Mutating a nanobody against a CENP-V/GFA domain-containing protein

The target was a eukaryotic CENP-V/GFA domain-containing protein.

Target sequence: MVTTAGKCHCGGLQWEITTEETPVHILCHCSACKLIGGGEYTLNLIVPKDNCKITSETQPNVYTYKGDSGNDVQCFYCPKCTSHPWHYQTVNADNYVVRTALLEGADKFNVAAEVYMKEKFEFQPKIAEAAFETVPPS

Starting nanobody, numbered sequentially rather than by an antibody scheme: QVQLQESGGGLVQAGGSLRLSCAVSGITGPVRVAYWYRQAPGKQRELVAIIIGEFLKLYADSAKGRFTISRDNTKNTVYLQMDNLKPEDTAVYYCNALKDKVHYWGQGTQVTVSS

Modelled complex:
Amino acid sequence: MVTTAGKCHCGGLQWEITTEETPVHILCHCSACKLIGGGEYTLNLIVPKDNCKITSETQPNVYTYKGDSGNDVQCFYCPKCTSHPWHYQTVNADNYVVRTALLEGADKFNVAAEVYMKEKFEFQPKIAEAAFETVPPS
Amino acid sequence: QVQLQESGGGLVQAGGSLRLSCAVSGITGPVRVAYWYRQAPGKQRELVAIIIGEFLKLYADSAKGRFTISRDNTKNTVYLQMDNLKPEDTAVYYCNALKDKVHYWGQGTQVTVSS
């Protein structure tokens, strides 16, 4: 088991995830990721909730919206600087979707796949060999 | 050298099942990320399933609910259990492993589903 730390831009919100091995990135092109994140895609890994913990005294705020299935998606973010450690999908209740870009060593992680290729910006090259046109949460 | 060897393909009637195996050799430790692809005649190779670590599994829409990817770290083997097979599942199935930024491919195993 490997524990990897993350922190927000201001340093006030801190967290850890525990995985079997060094994390990998799953690159998501979905429109919600682009609107919430403000970039061309986000980097993610689905991790069991029991393997994710906030380690700072500061706790995240939550933004809630309805996902494509009509069920809630809860985005957790730093109340001061808005950095986003993970989101929670009520249809996938046992897991968080962790923003792996914020983790220590993230520049070295392998990119395992791209998802929601149908929503990729045209100028953005395909990065991973493995890709799906969609992938609903589950 | 990393080498991947698929097995378990064959001819099966629609509604039947097959279990594909991908034995991985020439590597220290278990393969962290593994994939199954398939390629039907005249079509592009398509991603069917991914396994990351032991528990994270993703499937193409065409496979979800019917196929299950799994692994056995003691044998360093990746599996694809295919249930309720349909003629459109007819293809050569390839396994792939990602190690240190490099993808390694097997030679493929033929699956033929008759109606």

All structures and binding outcomes here are computed predictions, with no measurements behind them.

Candidate 1. R32K/E54H changed two loop residues of the nanobody. In CDR1, Arg32 had rested against target Glu21 and hydrogen-bonded to the Thr22 backbone. In CDR2, Glu54 had made a backbone hydrogen bond to target Glu20, bringing two negative charges close. Predicted binding was essentially unchanged, so the starting design remained the baseline. Lys32 reproduced the arginine's contacts, while His54 removed the like-charge pairing and added a hydrogen bond to Glu20, to no evident benefit.

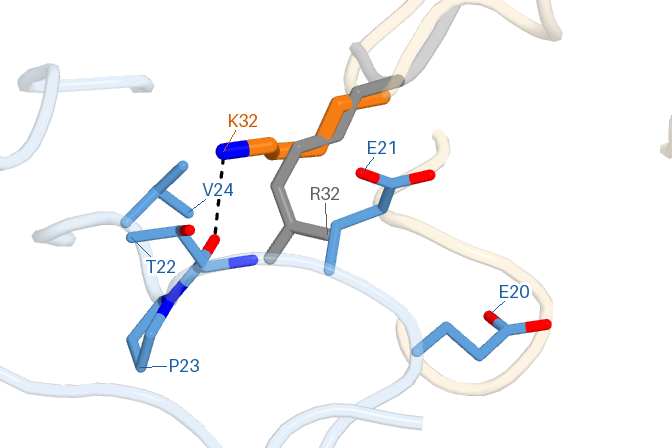
R32K beside target Glu20 to Val24, with the old side chain in gray, the new one in orange and target residues in blue. The close-ups each come from a single predicted structure, whose polar contacts are dashed; the text goes by what most predictions agree on, which may be fewer bonds.

Candidate 2. E54N/L56Q/Y59M/L98N replaced Glu54 again, along with Leu56, which lay against target Ile46, Tyr59, which grazed target Phe132, and CDR3 Leu98, which met target Asn110. The modelled interface held level, and the baseline stood. Asn54 hydrogen-bonded to Glu20 and Gln56 to the Ile46 backbone, but Asn98 hardly reached Asn110. Polar gains may have offset lost packing.

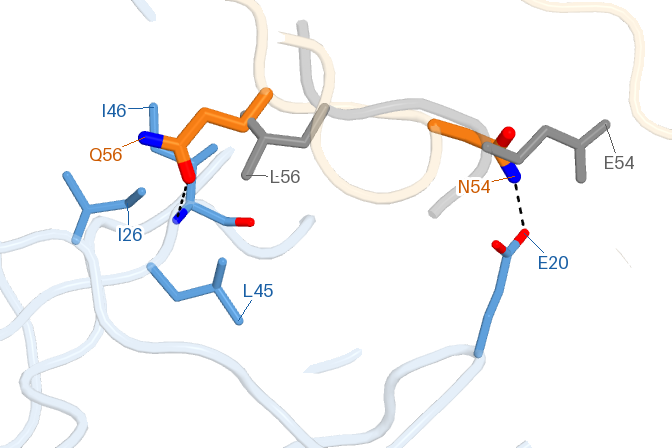
L56Q and E54N with target Glu20, Ile26, Leu45 and Ile46.

Candidate 3. P30R/I50P/G53S/L98M altered all three CDRs. Pro30 and Gly53 had only brushed target Glu21 and Glu20, respectively, while Ile50 contacted target Phe132 and Leu98 target Asn110. The combination was predicted to diminish binding and was dropped. Arg30 formed a salt bridge with Glu20, Met98 additionally reached target Ala112, and Pro50 still touched Phe132. Proline, which lacks a backbone NH, may have disturbed the strand leading into CDR2.

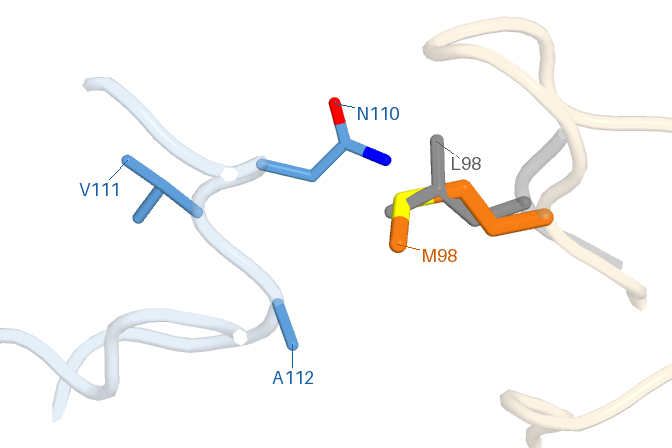
L98M near target Asn110, Val111 and Ala112.

Candidate 4. R32Y/E54S returned to the arginine beside target Glu21 and Thr22 and the glutamate beside target Glu20. The modelled interface improved, making this the new baseline. Tyr32 gave up the hydrogen bond to Thr22 but lay across Glu20, Glu21 and Val24, whereas Ser54 scarcely touched Glu20. A broad ring probably suited this patch because even glutamates offer nonpolar carbon to pack against.

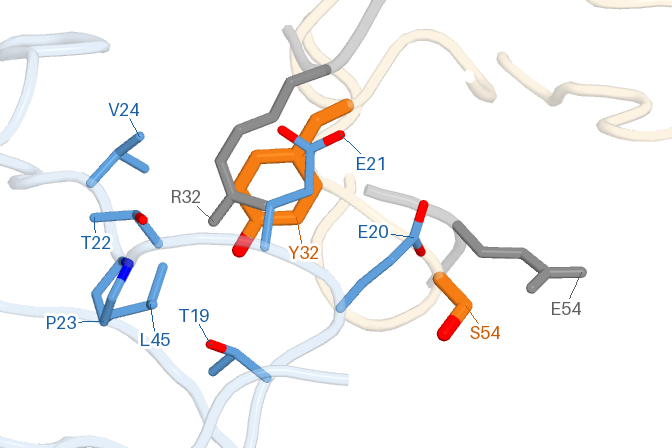
R32Y and E54S alongside target Thr19 to Val24 and Leu45.

Candidate 5. Y35W/I52V/L58I/K101F changed four contact residues. Tyr35 had hydrogen-bonded to the backbone of target Ala112 and touched Ala130. Ile52 had covered target Val24 and Ile26, Leu58 had met target Phe132, and CDR3 Lys101 had hydrogen-bonded to the target backbone at Lys108 and Phe109. Predicted binding diminished sharply, and the baseline was retained. Trp35 and Ile58 kept their predecessors' contacts, but the shorter Val52 lost Ile26. Phe101 lay on Phe109 and Asn110, yet its ring could not replace the lysine's bonds to backbone carbonyls. Either loss could have contributed.

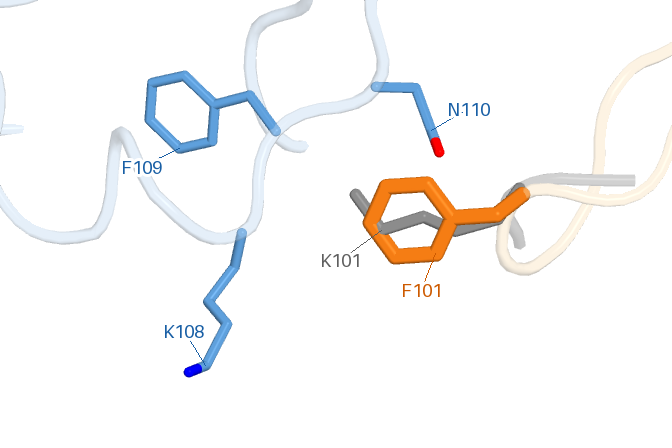
K101F beside target Lys108, Phe109 and Asn110.

Candidate 6. S54E/L58M restored glutamate where Ser54 skimmed target Glu20 and replaced the leucine lying on target Phe132. No appreciable change in binding was predicted, so neither mutation was kept. Met58 reached target Val115 as well as Phe132, and Glu54 made little contact. This tolerance of glutamate suggested that Tyr32 had supplied most of the earlier gain.

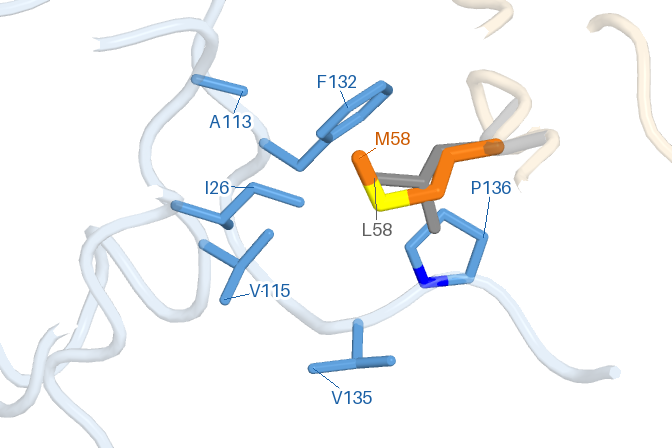
L58M among target Ile26, Val115, Phe132 and Val135.

Candidate 7. L56N/L58M exchanged the CDR2 leucines that rested on target Ile46 and Phe132, respectively. The pair was predicted to boost binding and was carried forward. Asn56 stayed against Ile46 and added a hydrogen bond to its backbone, while the flexible Met58 spread over target Ile26, Phe132 and Val135. A short amide plausibly fitted this exposed stretch of strand. The bond alone may not have sufficed, however, since Gln56 had also made it in candidate 2.

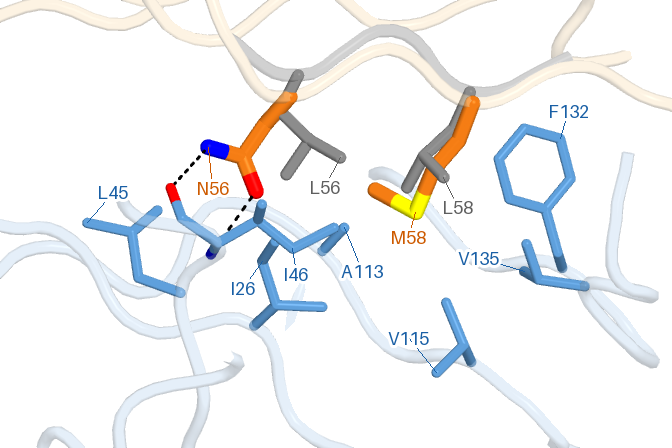
L58M and L56N with target Ile26, Leu45, Ile46, Phe132 and Val135.

Candidate 8. V31I/S54E changed CDR1 Val31, which had no stable target contact, and Ser54, which in the current baseline hydrogen-bonded to target Glu20. The modelled interface was neither better nor worse, and both mutations were set aside. Ile31 made no lasting contact, and Glu54 only grazed Glu20. The serine's hydrogen bonds thus appeared dispensable.

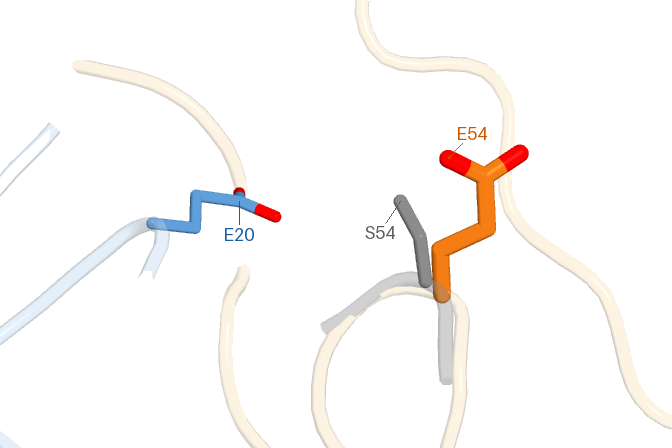
S54E next to target Glu20.

Candidate 9. Y35P/I50P substituted proline for Tyr35, the partner of target Ala112 and Ala130, and for Ile50, which lay on target Phe132. The modelled interface deteriorated greatly, leaving the baseline in place. Pro50 still met Phe132, but Pro35 lost both of the tyrosine's contacts, and nanobody Arg71 lost a salt bridge to target Glu20. Two prolines probably also strained the sheet supporting the binding loops.

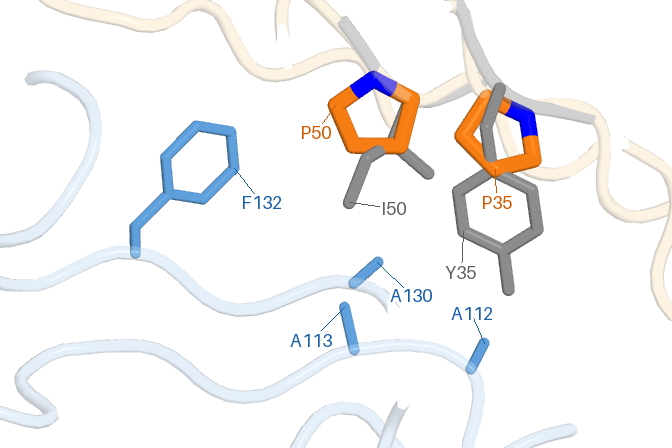
I50P and Y35P opposite target Ala112, Ala113, Ala130 and Phe132.

Candidate 10. N56R/Y59L replaced the asparagine bonded to the backbone of target Ile46 and the tyrosine at the fringe of target Phe132. These mutations were predicted to diminish binding and were not adopted. Leu59 remained peripheral, while Arg56 touched Ile46 without the hydrogen bond, a likely cause of the decline. The bridge from nanobody Arg71 to target Glu20 also disappeared.

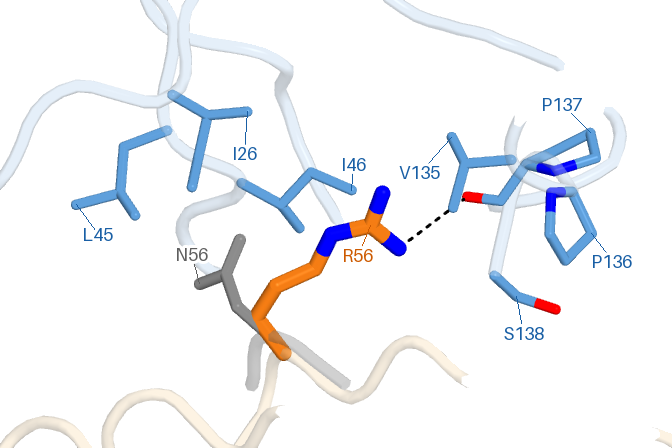
N56R with target Ile26, Leu45, Ile46 and Val135 to Ser138.

Candidate 11. F55W/K57I/K99Q/H103S changed CDR2 and CDR3 together. Phe55 had rested on target Pro48 and His103 on target Glu129, while neither lysine had a steady partner. The modelled interface improved, and the candidate became the baseline. Trp55 extended over target Thr19, Glu20, Val47, Pro48 and Asn51, and framework Arg45 of the nanobody gained a salt bridge to Glu129. The other three new residues made no stable contacts. The larger indole ring was therefore the likeliest contributor, although it was not tested alone.

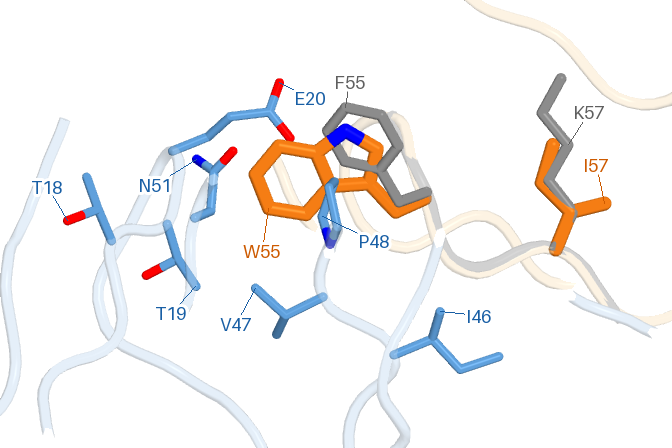
F55W and K57I near target Thr19, Glu20, Val47, Pro48 and Asn51.

Candidate 12. N56F/Y59M removed Asn56, which now lay against target Leu45 and Ile46 and bonded to the latter's backbone, and Tyr59, which brushed target Phe132 and Pro136. Binding was predicted to diminish, so the baseline was unchanged. Phe56 touched target Ile26 and Ile46 but had no side-chain group for hydrogen bonding, and nanobody Met58 lost Ile26. Hydrophobic bulk seemed a poor substitute for the amide.

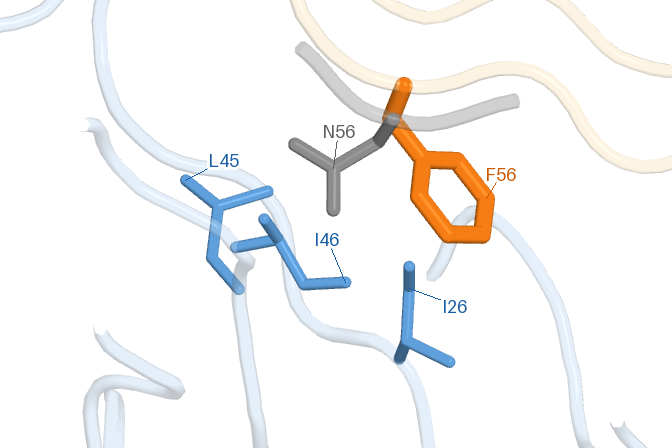
N56F beside target Ile26, Leu45 and Ile46.

Candidate 13. Y32L/S54K/N56I/M58W replaced four previously adopted residues. Tyr32 had covered target Glu21 and Val24, Ser54 and Asn56 had hydrogen-bonded to target Glu20 and Ile46, respectively, and Met58 had contacted target Ile26, Val115 and Phe132. A steep deterioration of the modelled interface ruled the set out. Leu32 and Trp58 kept the old partners, and Lys54 gained a salt bridge to Glu20, but Ile56 lost the backbone bond. Crowding by Trp58 may have added to that cost, though the contacts did not explain so large a fall.

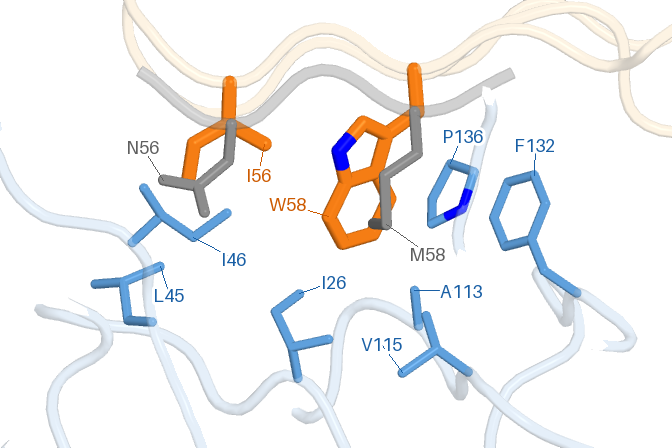
M58W and N56I among target Ile26, Leu45, Ile46, Val115 and Phe132.

Candidate 14. Y32R/W55F restored two starting residues, removing the tyrosine from target Glu21 and Val24 and the tryptophan from its patch around target Pro48. The reversal was predicted to diminish binding, and the baseline stayed. Arg32 formed a salt bridge with Glu21 but missed Val24, while Phe55 touched only Pro48. Together, the tyrosine and tryptophan apparently offered more than the added charge pair.

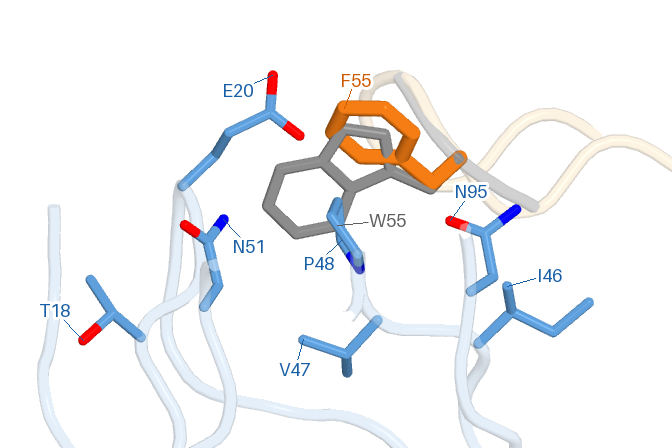
W55F with target Glu20, Val47, Pro48 and Asn51.

Candidate 15. G53R/Y59R placed arginines in CDR2, where Gly53 had just reached target Glu20 and Tyr59 had skimmed target Phe132 and Pro136. The modelled interface deteriorated severely, and neither was kept. Arg53 formed salt bridges with target Glu20 and Glu21, and Arg59 stayed marginal, but nanobody Arg45, Ile52 and Asn56 each lost a contact. Glycine may have allowed a loop shape that larger residues disfavored, consistent with the decline that accompanied Ser53 in candidate 3.

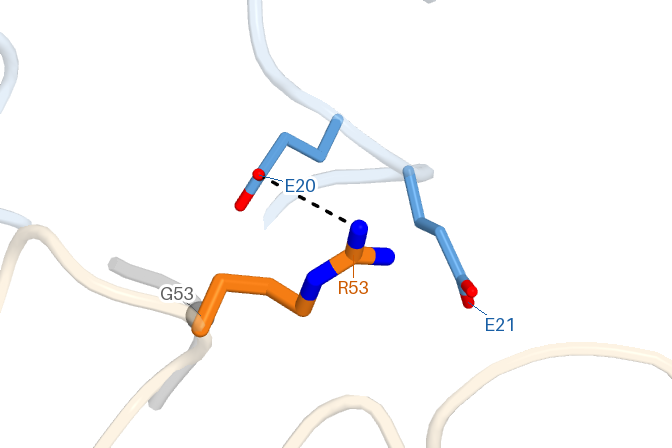
G53R facing target Glu20 and Glu21.

Candidate 16. W55S/N56I/M58Y/L98F changed the nanobody residues centered on target Pro48, Ile46, Phe132 and Asn110, respectively. Binding was predicted to diminish greatly, so the baseline was retained. Ser55 barely reached the patch that tryptophan had covered, Ile56 lost the backbone bond, and Phe98 had no steady contact. Tyr58 took over hydrogen bonding to Ile46 but left target Val115 and Phe132. The combined loss of packing probably outweighed that replacement bond.

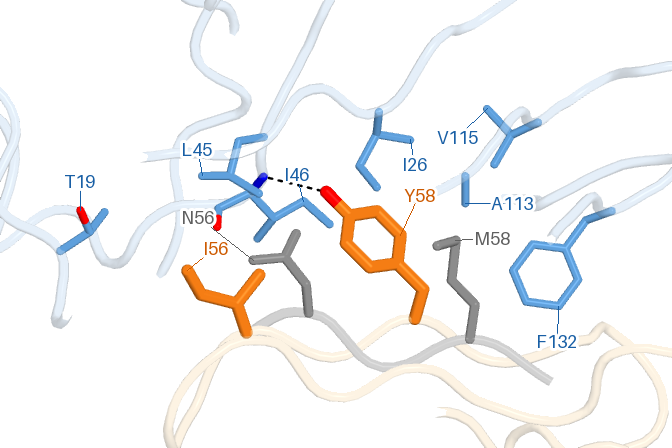
M58Y and N56I with target Ile26, Leu45, Ile46, Val115 and Phe132.

The best design was candidate 11, carrying R32Y/E54S/F55W/L56N/K57I/L58M/K99Q/H103S. Its interface was modelled with confidence, and it was predicted to bind far better than the starting nanobody.

Final sequence: QVQLQESGGGLVQAGGSLRLSCAVSGITGPVYVAYWYRQAPGKQRELVAIIIGSWNIMYADSAKGRFTISRDNTKNTVYLQMDNLKPEDTAVYYCNALQDKVSYWGQGTQVTVSS

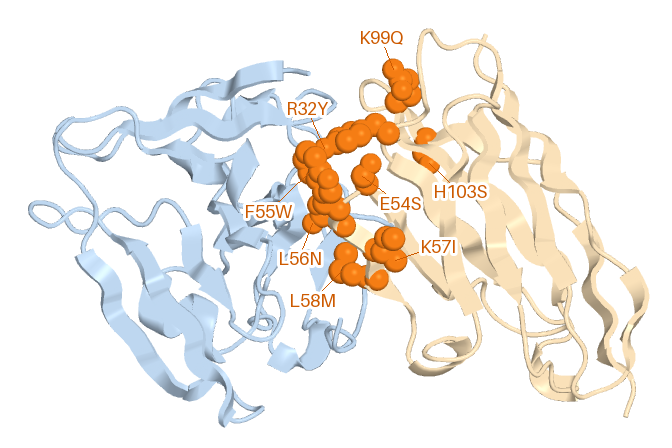
The final complex, with the target in pale blue, the nanobody in pale orange and side chains that differ from the start as orange spheres.

For this target, the predictions favored broad packing combined with hydrogen bonds to exposed backbone. They favored an aromatic ring at nanobody position 32, over target Glu21 and Val24, and a large one at 55, around target Pro48. Position 56 did best with a short amide bonded to the backbone of target Ile46, paired with a flexible methionine at 58 against target Ile26, Val115 and Phe132. Position 54 was permissive.

The favored design also retained nonpolar Leu47 and Ile50 on target Phe132, Ile52 on target Val24 and Ile26, and Leu98 on target Asn110. Its Tyr35 bonded to the target backbone at Ala112, and its Lys101 did so at Lys108 to Asn110.

The predictions disfavored candidates with proline at 35 or 50, a replacement for Gly53, arginine or a new hydrophobic residue in place of Asn56, or an aromatic ring at 58, although each was tested alongside other mutations. Framework Arg45 and Arg71 paired with target Glu129 and Glu20, but no candidate that placed a new positive charge beside target Glu20 or Glu21 was predicted to boost binding.